Client: What is the target, and where is its site?

Consultant: It is the endodeoxyribonuclease RusA from Hyphomicrobiales, possibly just one domain of it. The site is a mostly helical surface with adjoining loops. All structures and binding outcomes here are computed predictions, not measurements.

Client: Here is the target sequence: MIRLELPFPPSVNAMYANGGNKRGRHKTARYKAWMTEAGYRIKDSHRQGLREYSLSVAVKRPDKRCRDIDNLVKPINDLLQGSGIIKNDSHCEQLTLSWDSTLNCECLVCVEPFQLTSREDDHHGERCQ

And the starting binder, a nanobody: QVQLVESGGGLVQAGGSLTLSCVASGRTSSLKMVGWFRQAPGKEREFVAAILIFIDDINYADSVKGRFTISRDDAKNTVYLQMNSLKPEETAVYYCAAAEYWSERFRRRNFSYWGQGTQVTVSS

This is the structural model for those sequences.
């Protein structure tokens, strides 16, 4: 199991902005700053290149505003993929996501290998590469 | 595997400018960062600049901020280092380096692929 204590992630809505003369969307300064700080918390022992994985995310509420917790997952998966913890974020087989006021950190991320099956079946999961 | 080939080194007067190129070939789609290191005689190889390809971010060593610019051309698989206002102490072999994951620590060990180096000599 890979365990990361991260800063409070930006929502997916805060990852991209449309500029006046840019082609498509840009990653925001907030997203880049979060990735930088989170990246400092990654050790070489975390870079395991997991294929199929289970992701558990517990987040401490930073304030009393209404927030959609599912909007916090994308930057975490971007970090996991870009830092070499996982091979591809399309291989997330299980996601657990919760608010947890008892955390000692802003965001607790746990990643572990996922077993697709324990049976000798010929079923093969379709994978995005 | 990835191969990196540097070019553009040479002799330049202090205060002058020079552009280095690094052409990448092989399995280049797996790269998450590409950058430049330099090694002066008798010194350790030190970080100069890098592009964090995955997040479209750029980092410079403090000693070169404002004078050096790193850029890339994806169509040519090429990374450039534009060096302006060069100083004699920047005489070194400049190495292109790349990694299949990004890291904020920009240490030699975080880069798995290296070019052969190109000599830059800055005369006073």
């Amino acid at each position: 199991m890979i365990r990361l204590e991260l800063p409070f992630p930006p929502s997916v809505n805060a990852m991209y902005a449309n500029g006046g003369n840019k082609r498509g969307r840009h990653k925001t300064a907030r997203y880049k700053a979060w990735m930088t700080e989170a990246g400092y918390r990654i050790k070489d022992s975390h870079r395991q290149g997991l294929r199929e994985y289970s992701l558990s995310v517990a987040v401490k509420r930073p304030d009393k505003r209404c927030r959609d917790i599912d909007n916090l997952v994308k930057p975490i998966n971007d970090l996991l993929q870009g830092s070499g913890i996982i091979k591809n974020d399309s291989h997330c087989e299980q996601l657990t996501l919760s608010w947890d006021s008892t955390l000692n950190c802003e965001c607790l991320v746990c990643v572990e290998p996922f077993q697709l099956t324990s049976r000798e079946d010929d079923h093969h999961g379709e994978r995005c590469q | 595997q990835v191969q990196l080939v540097e070019s553009g080194g040479g002799l330049v007067q202090a205060g002058g400018s020079l552009t280095l190129s690094c052409v990448a070939s092989g399995r280049t789609s797996s790269l998450k960062m590409v950058g430049w290191f330099r090694q002066a005689p008798g010194k350790e190889r030190e970080f100069v600049a890098a592009i964090l390809i995955f997040i479209d971010d750029i980092n410079y060593a403090d000693s070169v901020k404002g004078r050096f610019t790193i850029s890339r051309d994806d169509a040519k698989n090429t990374v450039y280092l534009q060096m302006n206002s060069l100083k004699p102490e920047e005489t070194a072999v400049y190495y292109c380096a790349a990694a299949e994951y990004w890291s904020e620590r920009f240490r030699r060990r975080n880069f798995s692929y290296w070019g052969q180096g190109t000599q830059v000599t800055v005369s006073s």

Consultant: We number each chain sequentially, without an antibody scheme. Each variant is built on and compared with the incumbent, the best design so far.

Client: The binder's Ser103, in CDR3, only grazes the target's Arg47. Is the S103D variant a stronger binder?

Consultant: No, it is predicted to bind about as well, so the incumbent stays. Asp103 finds no lasting partner, which may be why the charge adds nothing. Elsewhere, the binder gains packing on the target's Gln81 but loses some on Met35, along with hydrogen bonds to the backbone of Tyr40 and Ile42.

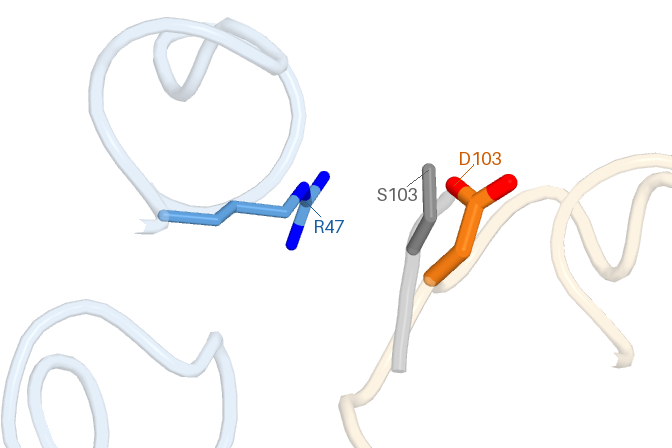
S103D beside the target's Arg47, with the old side chain gray, the new one orange and target residues blue. Here and below, any dashes link polar atoms that lie close in one sampled model; some don't hold up in repeat predictions, and the text doesn't count them.

Client: In CDR3, Glu104 rests against the target's Thr36, Gly39 and Tyr40, and Asn110 brushes its Asp44. I'm worried E104I with N110H might wreck binding. Should I be?

Consultant: No, the pair is predicted to enhance it, and becomes the incumbent. Ile104 covers the same residues and His110 hydrogen-bonds to Asp44, though the binder's Arg105 loses its bond to the Ile42 backbone. A nonpolar side chain may suit that helical patch better than a carboxylate, but either substitution could explain the gain.

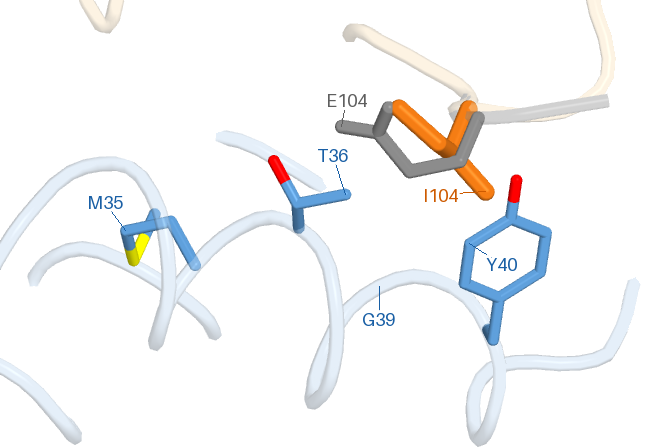
E104I with the target's Met35, Thr36, Gly39 and Tyr40.

Client: Also in CDR3, Tyr101 lies against the target's Arg47, Ser83 and Gly84, while Arg105 packs against its Tyr40 and hydrogen-bonds to that residue's backbone. Does Y101E with R105Q leave binding intact?

Consultant: No, predicted binding is badly impaired, and both are dropped. The variant has no reliable placement on the target. Losing the ring or the long arginine could be responsible.

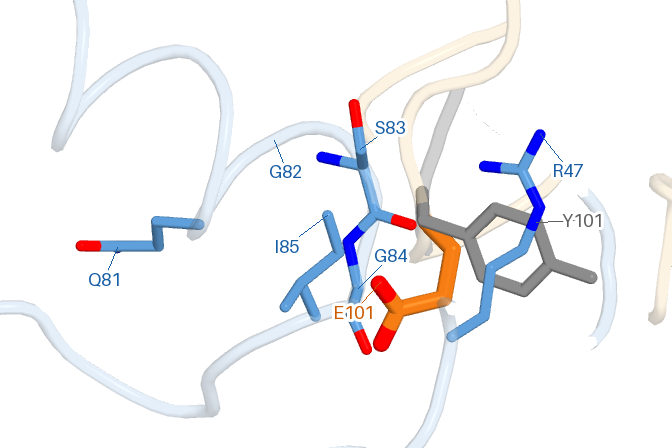
Y101E, laid onto the earlier design's pose, with the target's Arg47 and Gln81 through Ile85.

Client: In this incumbent, Ser103 hydrogen-bonds to the target's Arg47. Is the S103D variant a stronger binder now?

Consultant: Yes, it is predicted to be stronger, and it is carried forward. Asp103 packs against Arg47 and forms a salt bridge with it, despite the like charge of the target's Asp44 nearby. The acid seems to pay only when its partner is within reach, so a substitution's value can depend on its background.

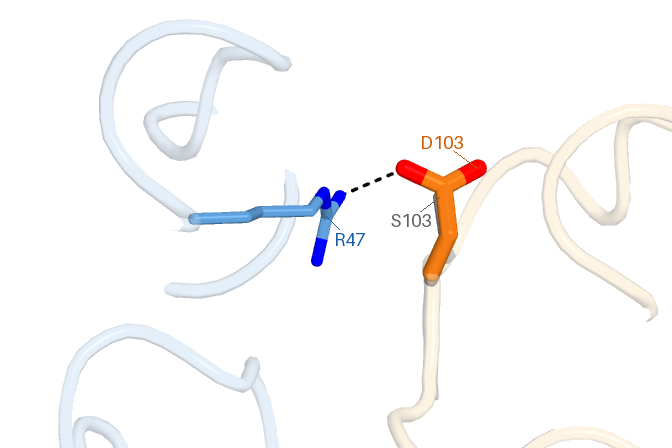
S103D with the target's Arg47.

Client: Tyr101 now contacts the target's Arg47 and Ser83. Should I worry that Y101K might wreck binding?

Consultant: Yes, binding is predicted to worsen, so tyrosine stays. Lys101 touches only Gly84. Gains elsewhere, including a salt bridge from the binder's Arg107 to the target's Asp44, apparently cannot make up for losing a flat ring against Arg47.

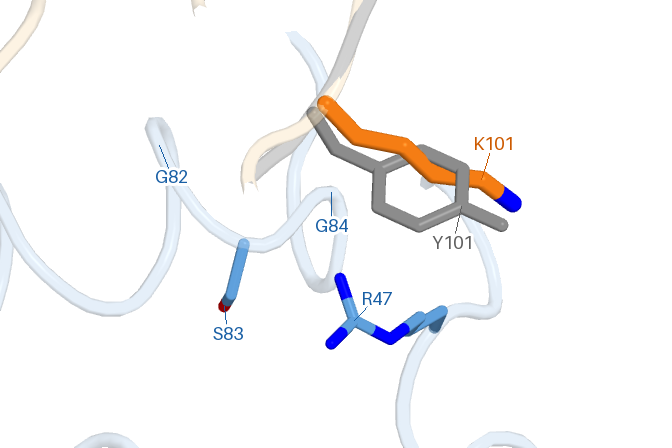
Y101K with the target's Arg47, Gly82, Ser83 and Gly84.

Client: Ile55 in CDR2 sits against the target's Tyr31 and Met35, and Arg109 in CDR3 forms a salt bridge with its Asp44. Does I55L with R109F leave binding intact?

Consultant: No, it severely impairs predicted binding, and neither is kept. No dependable pose emerges. Phenylalanine cannot form that salt bridge, and leucine branches differently from isoleucine, but their effects cannot be separated.

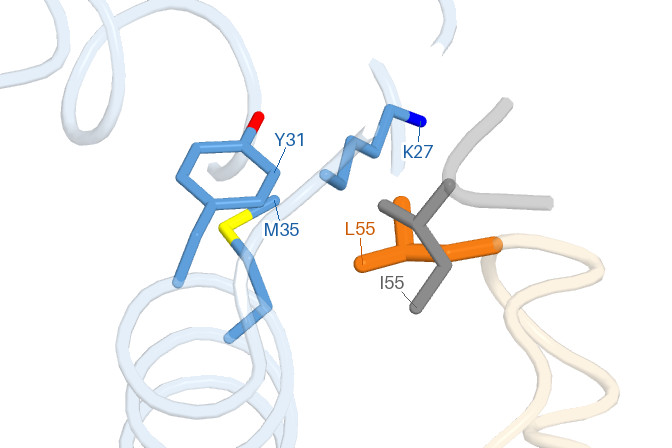
I55L with the target's Lys27, Tyr31 and Met35.

Client: Back to Tyr101, against the target's Arg47 and Ser83. Is the Y101R variant a stronger binder?

Consultant: No, it is predicted to be far weaker, and the incumbent stands. Arg101 touches Arg47 and Gly84 but gives up Ser83. It also puts a positive charge beside Arg47, so repulsion probably compounds the loss of the ring.

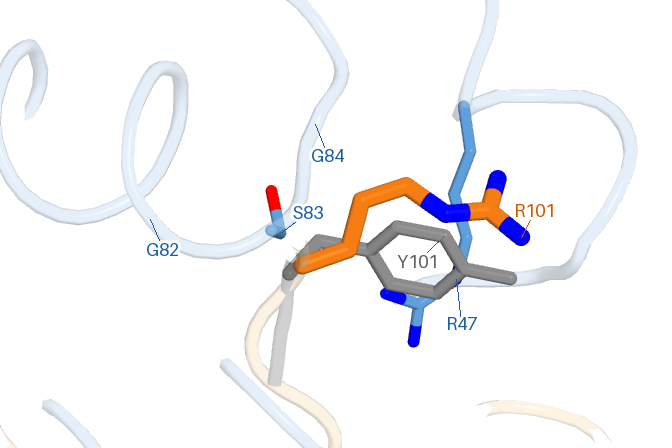
Y101R with the target's Arg47, Gly82, Ser83 and Gly84.

Client: In CDR2, Phe54 packs against the target's Met35 and Gly82 and makes a backbone hydrogen bond with its Lys27. Asp57 leans on the target's Lys32. Should I fear for binding with F54I and D57K?

Consultant: No, they should enhance it according to the prediction, and both join the incumbent. Ile54 packs against Asp78 instead, while Lys57 just skims Thr36. The binder's Ile55 gains contact with the target's Lys32, its Asp56 loses a backbone hydrogen bond there, and its Arg107 pairs with Asp44, though close to Arg47's like charge. The loop may settle more favorably, but neither substitution can be credited alone.

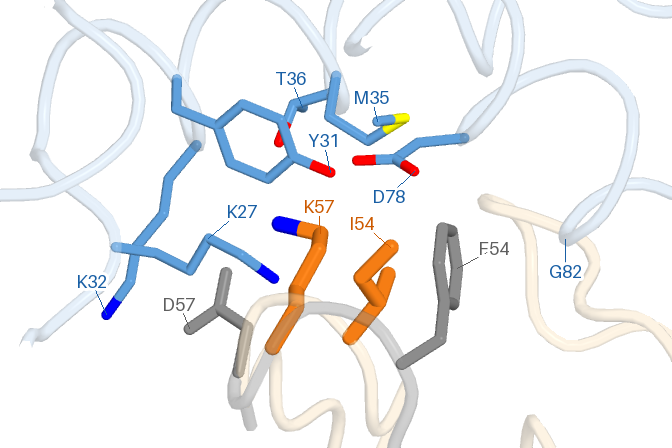
F54I and D57K with the target's Lys27, Tyr31, Lys32, Met35, Thr36, Asp78 and Gly82.

Client: Leu52 in CDR2 has no persistent contact with the target. Does L52I leave binding intact?

Consultant: Yes, and it improves predicted binding, giving a new incumbent. Ile52 makes no lasting contact either, so the contacts don't explain the gain. An effect on loop shape is only a guess.

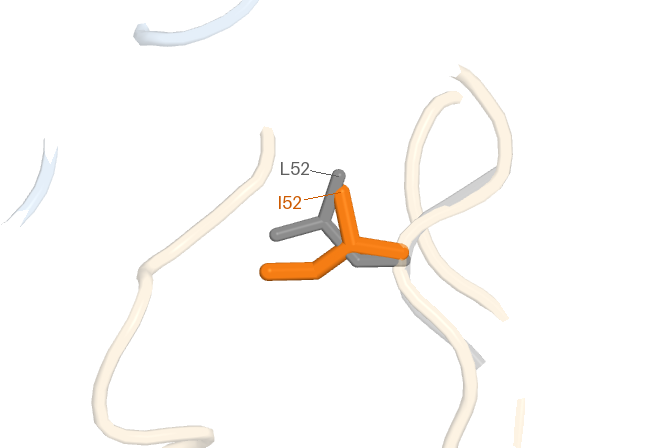
L52I, with no target residue close enough to be drawn.

Client: Ile104 covers the target's Thr36, Gly39 and Tyr40, and Arg107 in CDR3 pairs with its Asp44, near Arg47. Is the variant with I104R and R107F a stronger binder?

Consultant: No, it is expected to be much weaker, and is set aside. It has no trustworthy pose. A long, charged side chain may fit poorly over Gly39, and the salt bridge from position 107 becomes impossible. Either could matter.

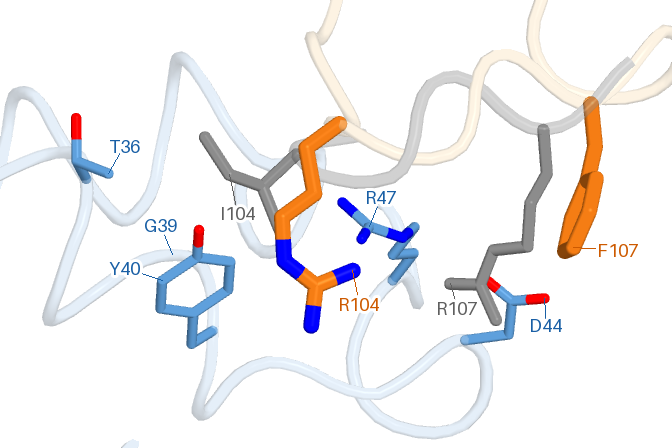
I104R and R107F with the target's Thr36, Gly39, Tyr40, Asp44 and Arg47.

Client: Tyr101 currently touches the target's Arg47, Ser83 and Gly84. I'm worried Y101K might wreck binding in this incumbent. Should I be?

Consultant: Yes, binding is predicted to worsen sharply, so tyrosine remains. Lys101 holds only Gly84, the binder shifts, and its Ile54 leaves the target's Asp78. That suggests the ring helps position the whole nanobody.

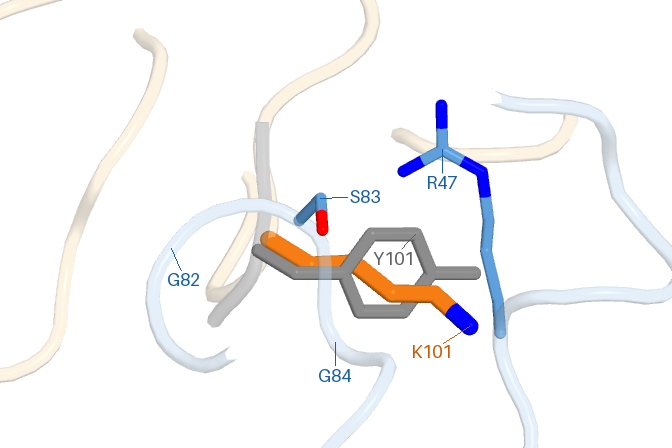
Y101K with the target's Arg47, Gly82, Ser83 and Gly84.

Client: Arg105 lies along the target's Tyr40 and hydrogen-bonds to its backbone. Does R105Y leave binding intact?

Consultant: Yes, essentially untouched in the prediction, so the incumbent keeps arginine. Tyr105 retains the packing without the hydrogen bond. A broad side chain against Tyr40 may be enough, with no charge needed.

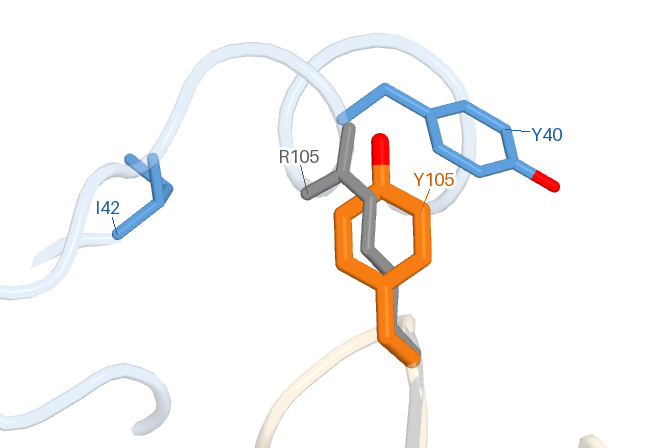
R105Y with the target's Tyr40 and Ile42.

Client: Again Tyr101, on the target's Arg47, Ser83 and Gly84. Is the Y101F variant a stronger binder?

Consultant: No, it is predicted to bind about as well, and is not adopted. Phe101 keeps the same contacts. The hydroxyl looks dispensable, and given the lysine and arginine results, the aromatic ring is probably what counts.

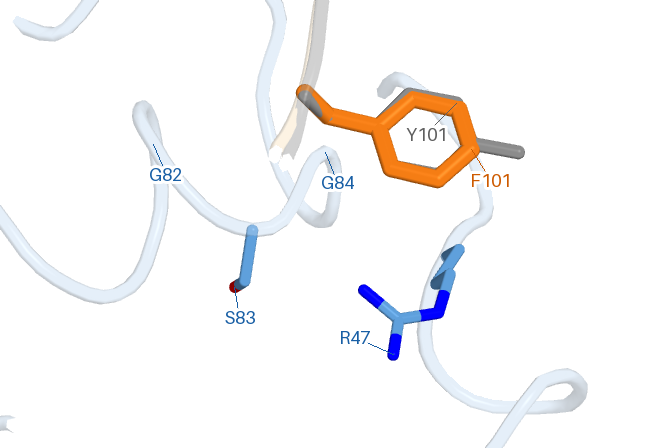
Y101F with the target's Arg47, Gly82, Ser83 and Gly84.

Client: Asp56 in CDR2 makes only glancing contact with the target's Lys32. Should I worry about D56Y?

Consultant: No, it seems to leave predicted binding alone, and the incumbent is unchanged. Tyr56 finds no steady partner, and the binder's Arg105 loses its hydrogen bond to the Tyr40 backbone. Position 56 appears to contribute little here.

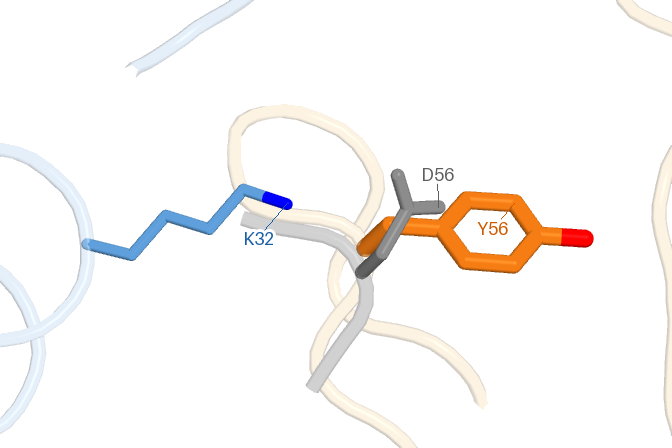
D56Y with the target's Lys32.

Client: Ile55 nestles against the target's Tyr31, Lys32 and Met35, and Tyr101 against its Arg47, Ser83 and Gly84. Does I55D with Y101Q leave binding intact?

Consultant: No, predicted binding suffers heavily, and both are discarded. The variant cannot be placed with any certainty. Aspartate likely suits the greasy surfaces of Tyr31 and Met35 poorly, and glutamine lacks a ring, but the blame cannot be divided.

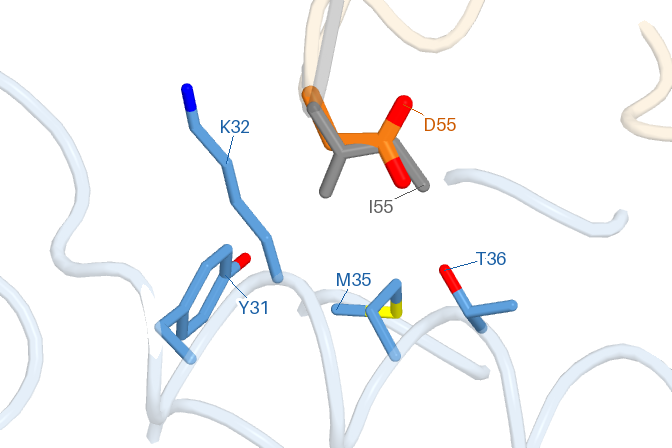
I55D, laid onto the earlier design's pose, with the target's Tyr31, Lys32, Met35 and Thr36.

Client: Asp103 forms a salt bridge with the target's Arg47, and Ile104 packs against its Thr36, Gly39 and Tyr40. Is the variant with D103T and I104H a stronger binder?

Consultant: No, it is computed to be far weaker, and the incumbent holds. Thr103 hydrogen-bonds to Arg47, while His104 covers the same patch and bonds to the Thr36 backbone. CDR2 gains polar contacts with the target's Lys32 and Tyr40 but loses packing on Tyr31 and Asp78. New hydrogen bonds apparently do not replace the charge pair and nonpolar fit, though neither substitution is isolated.

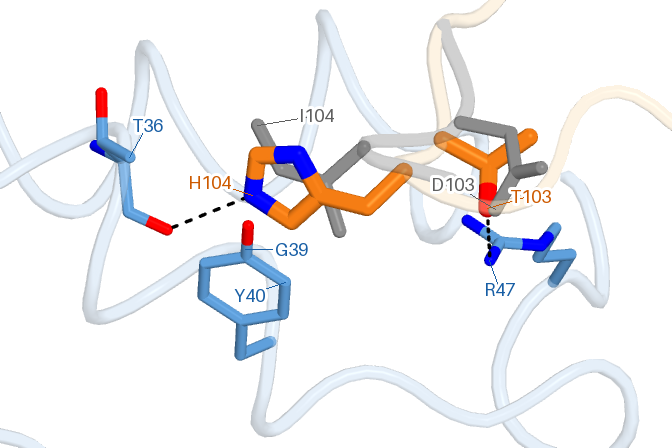
D103T and I104H with the target's Thr36, Gly39, Tyr40 and Arg47.

Client: With Ile104 on the target's Thr36, Gly39 and Tyr40, I'm worried I104G might wreck binding. Should I be?

Consultant: Yes, binding is predicted to worsen greatly, so isoleucine stays. No credible pose remains. This substitution stands alone, so position 104 itself matters, probably because glycine leaves the patch uncovered and loosens the loop.

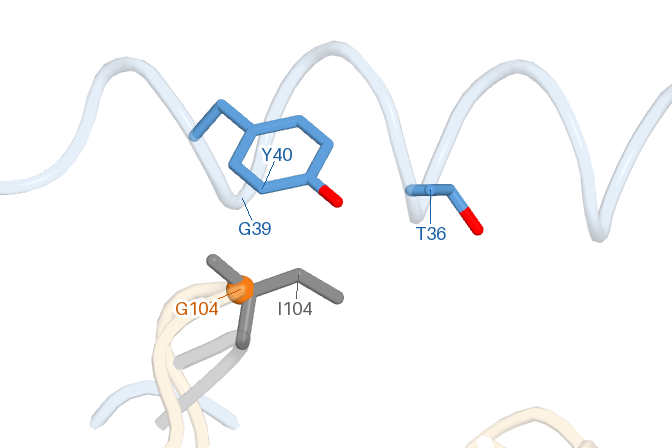
I104G with the target's Thr36, Gly39 and Tyr40.

Client: Which design is best overall?

Consultant: The incumbent with L52I, F54I, D57K, S103D, E104I and N110H. It is predicted to bind far better than the start, with a confidently modelled interface.

Its sequence is: QVQLVESGGGLVQAGGSLTLSCVASGRTSSLKMVGWFRQAPGKEREFVAAIIIIIDKINYADSVKGRFTISRDDAKNTVYLQMNSLKPEETAVYYCAAAEYWDIRFRRRHFSYWGQGTQVTVSS

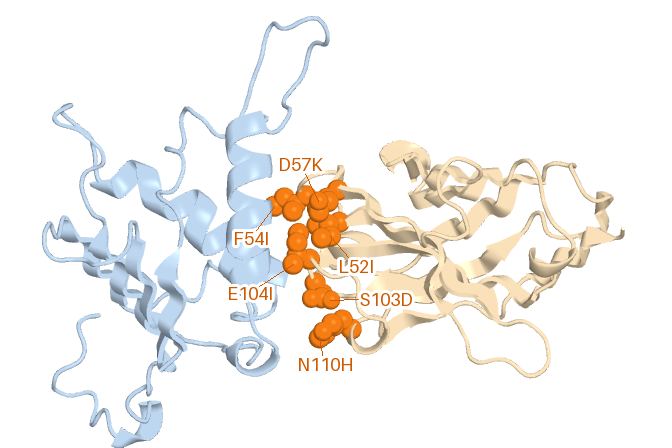
The final complex, with the target pale blue, the binder pale orange and side chains that differ from the start as orange spheres.

Client: So what does this target want from a binder?

Consultant: The predictions favor an interface led by CDR3. Position 101 wants an aromatic ring against the target's Arg47, Ser83 and Gly84, and 103 an acid that can reach Arg47. Isoleucine is favored at 104, over Thr36, Gly39 and Tyr40, while 105 accepts arginine or tyrosine. The binder's Trp102 packs against Met35, Gly39, Leu79 and Gly82 and makes backbone hydrogen bonds with Arg47 and Gly82, but no variant tests it.

The binder's Arg107, Arg109 and His110 all engage the target's Asp44. In CDR2, isoleucines at 54 and 55 cover the surface around the target's Tyr31, and isoleucine at 52 seems to help indirectly. Evidence for these positions, apart from 52, comes from paired substitutions.

The predictions argue most directly against lysine or arginine at 101 and glycine at 104. With less certainty, they discourage other non-aromatic residues at 101, arginine or histidine at 104, replacing Ile55, and removing the charges that pair with the target's Asp44 and Arg47.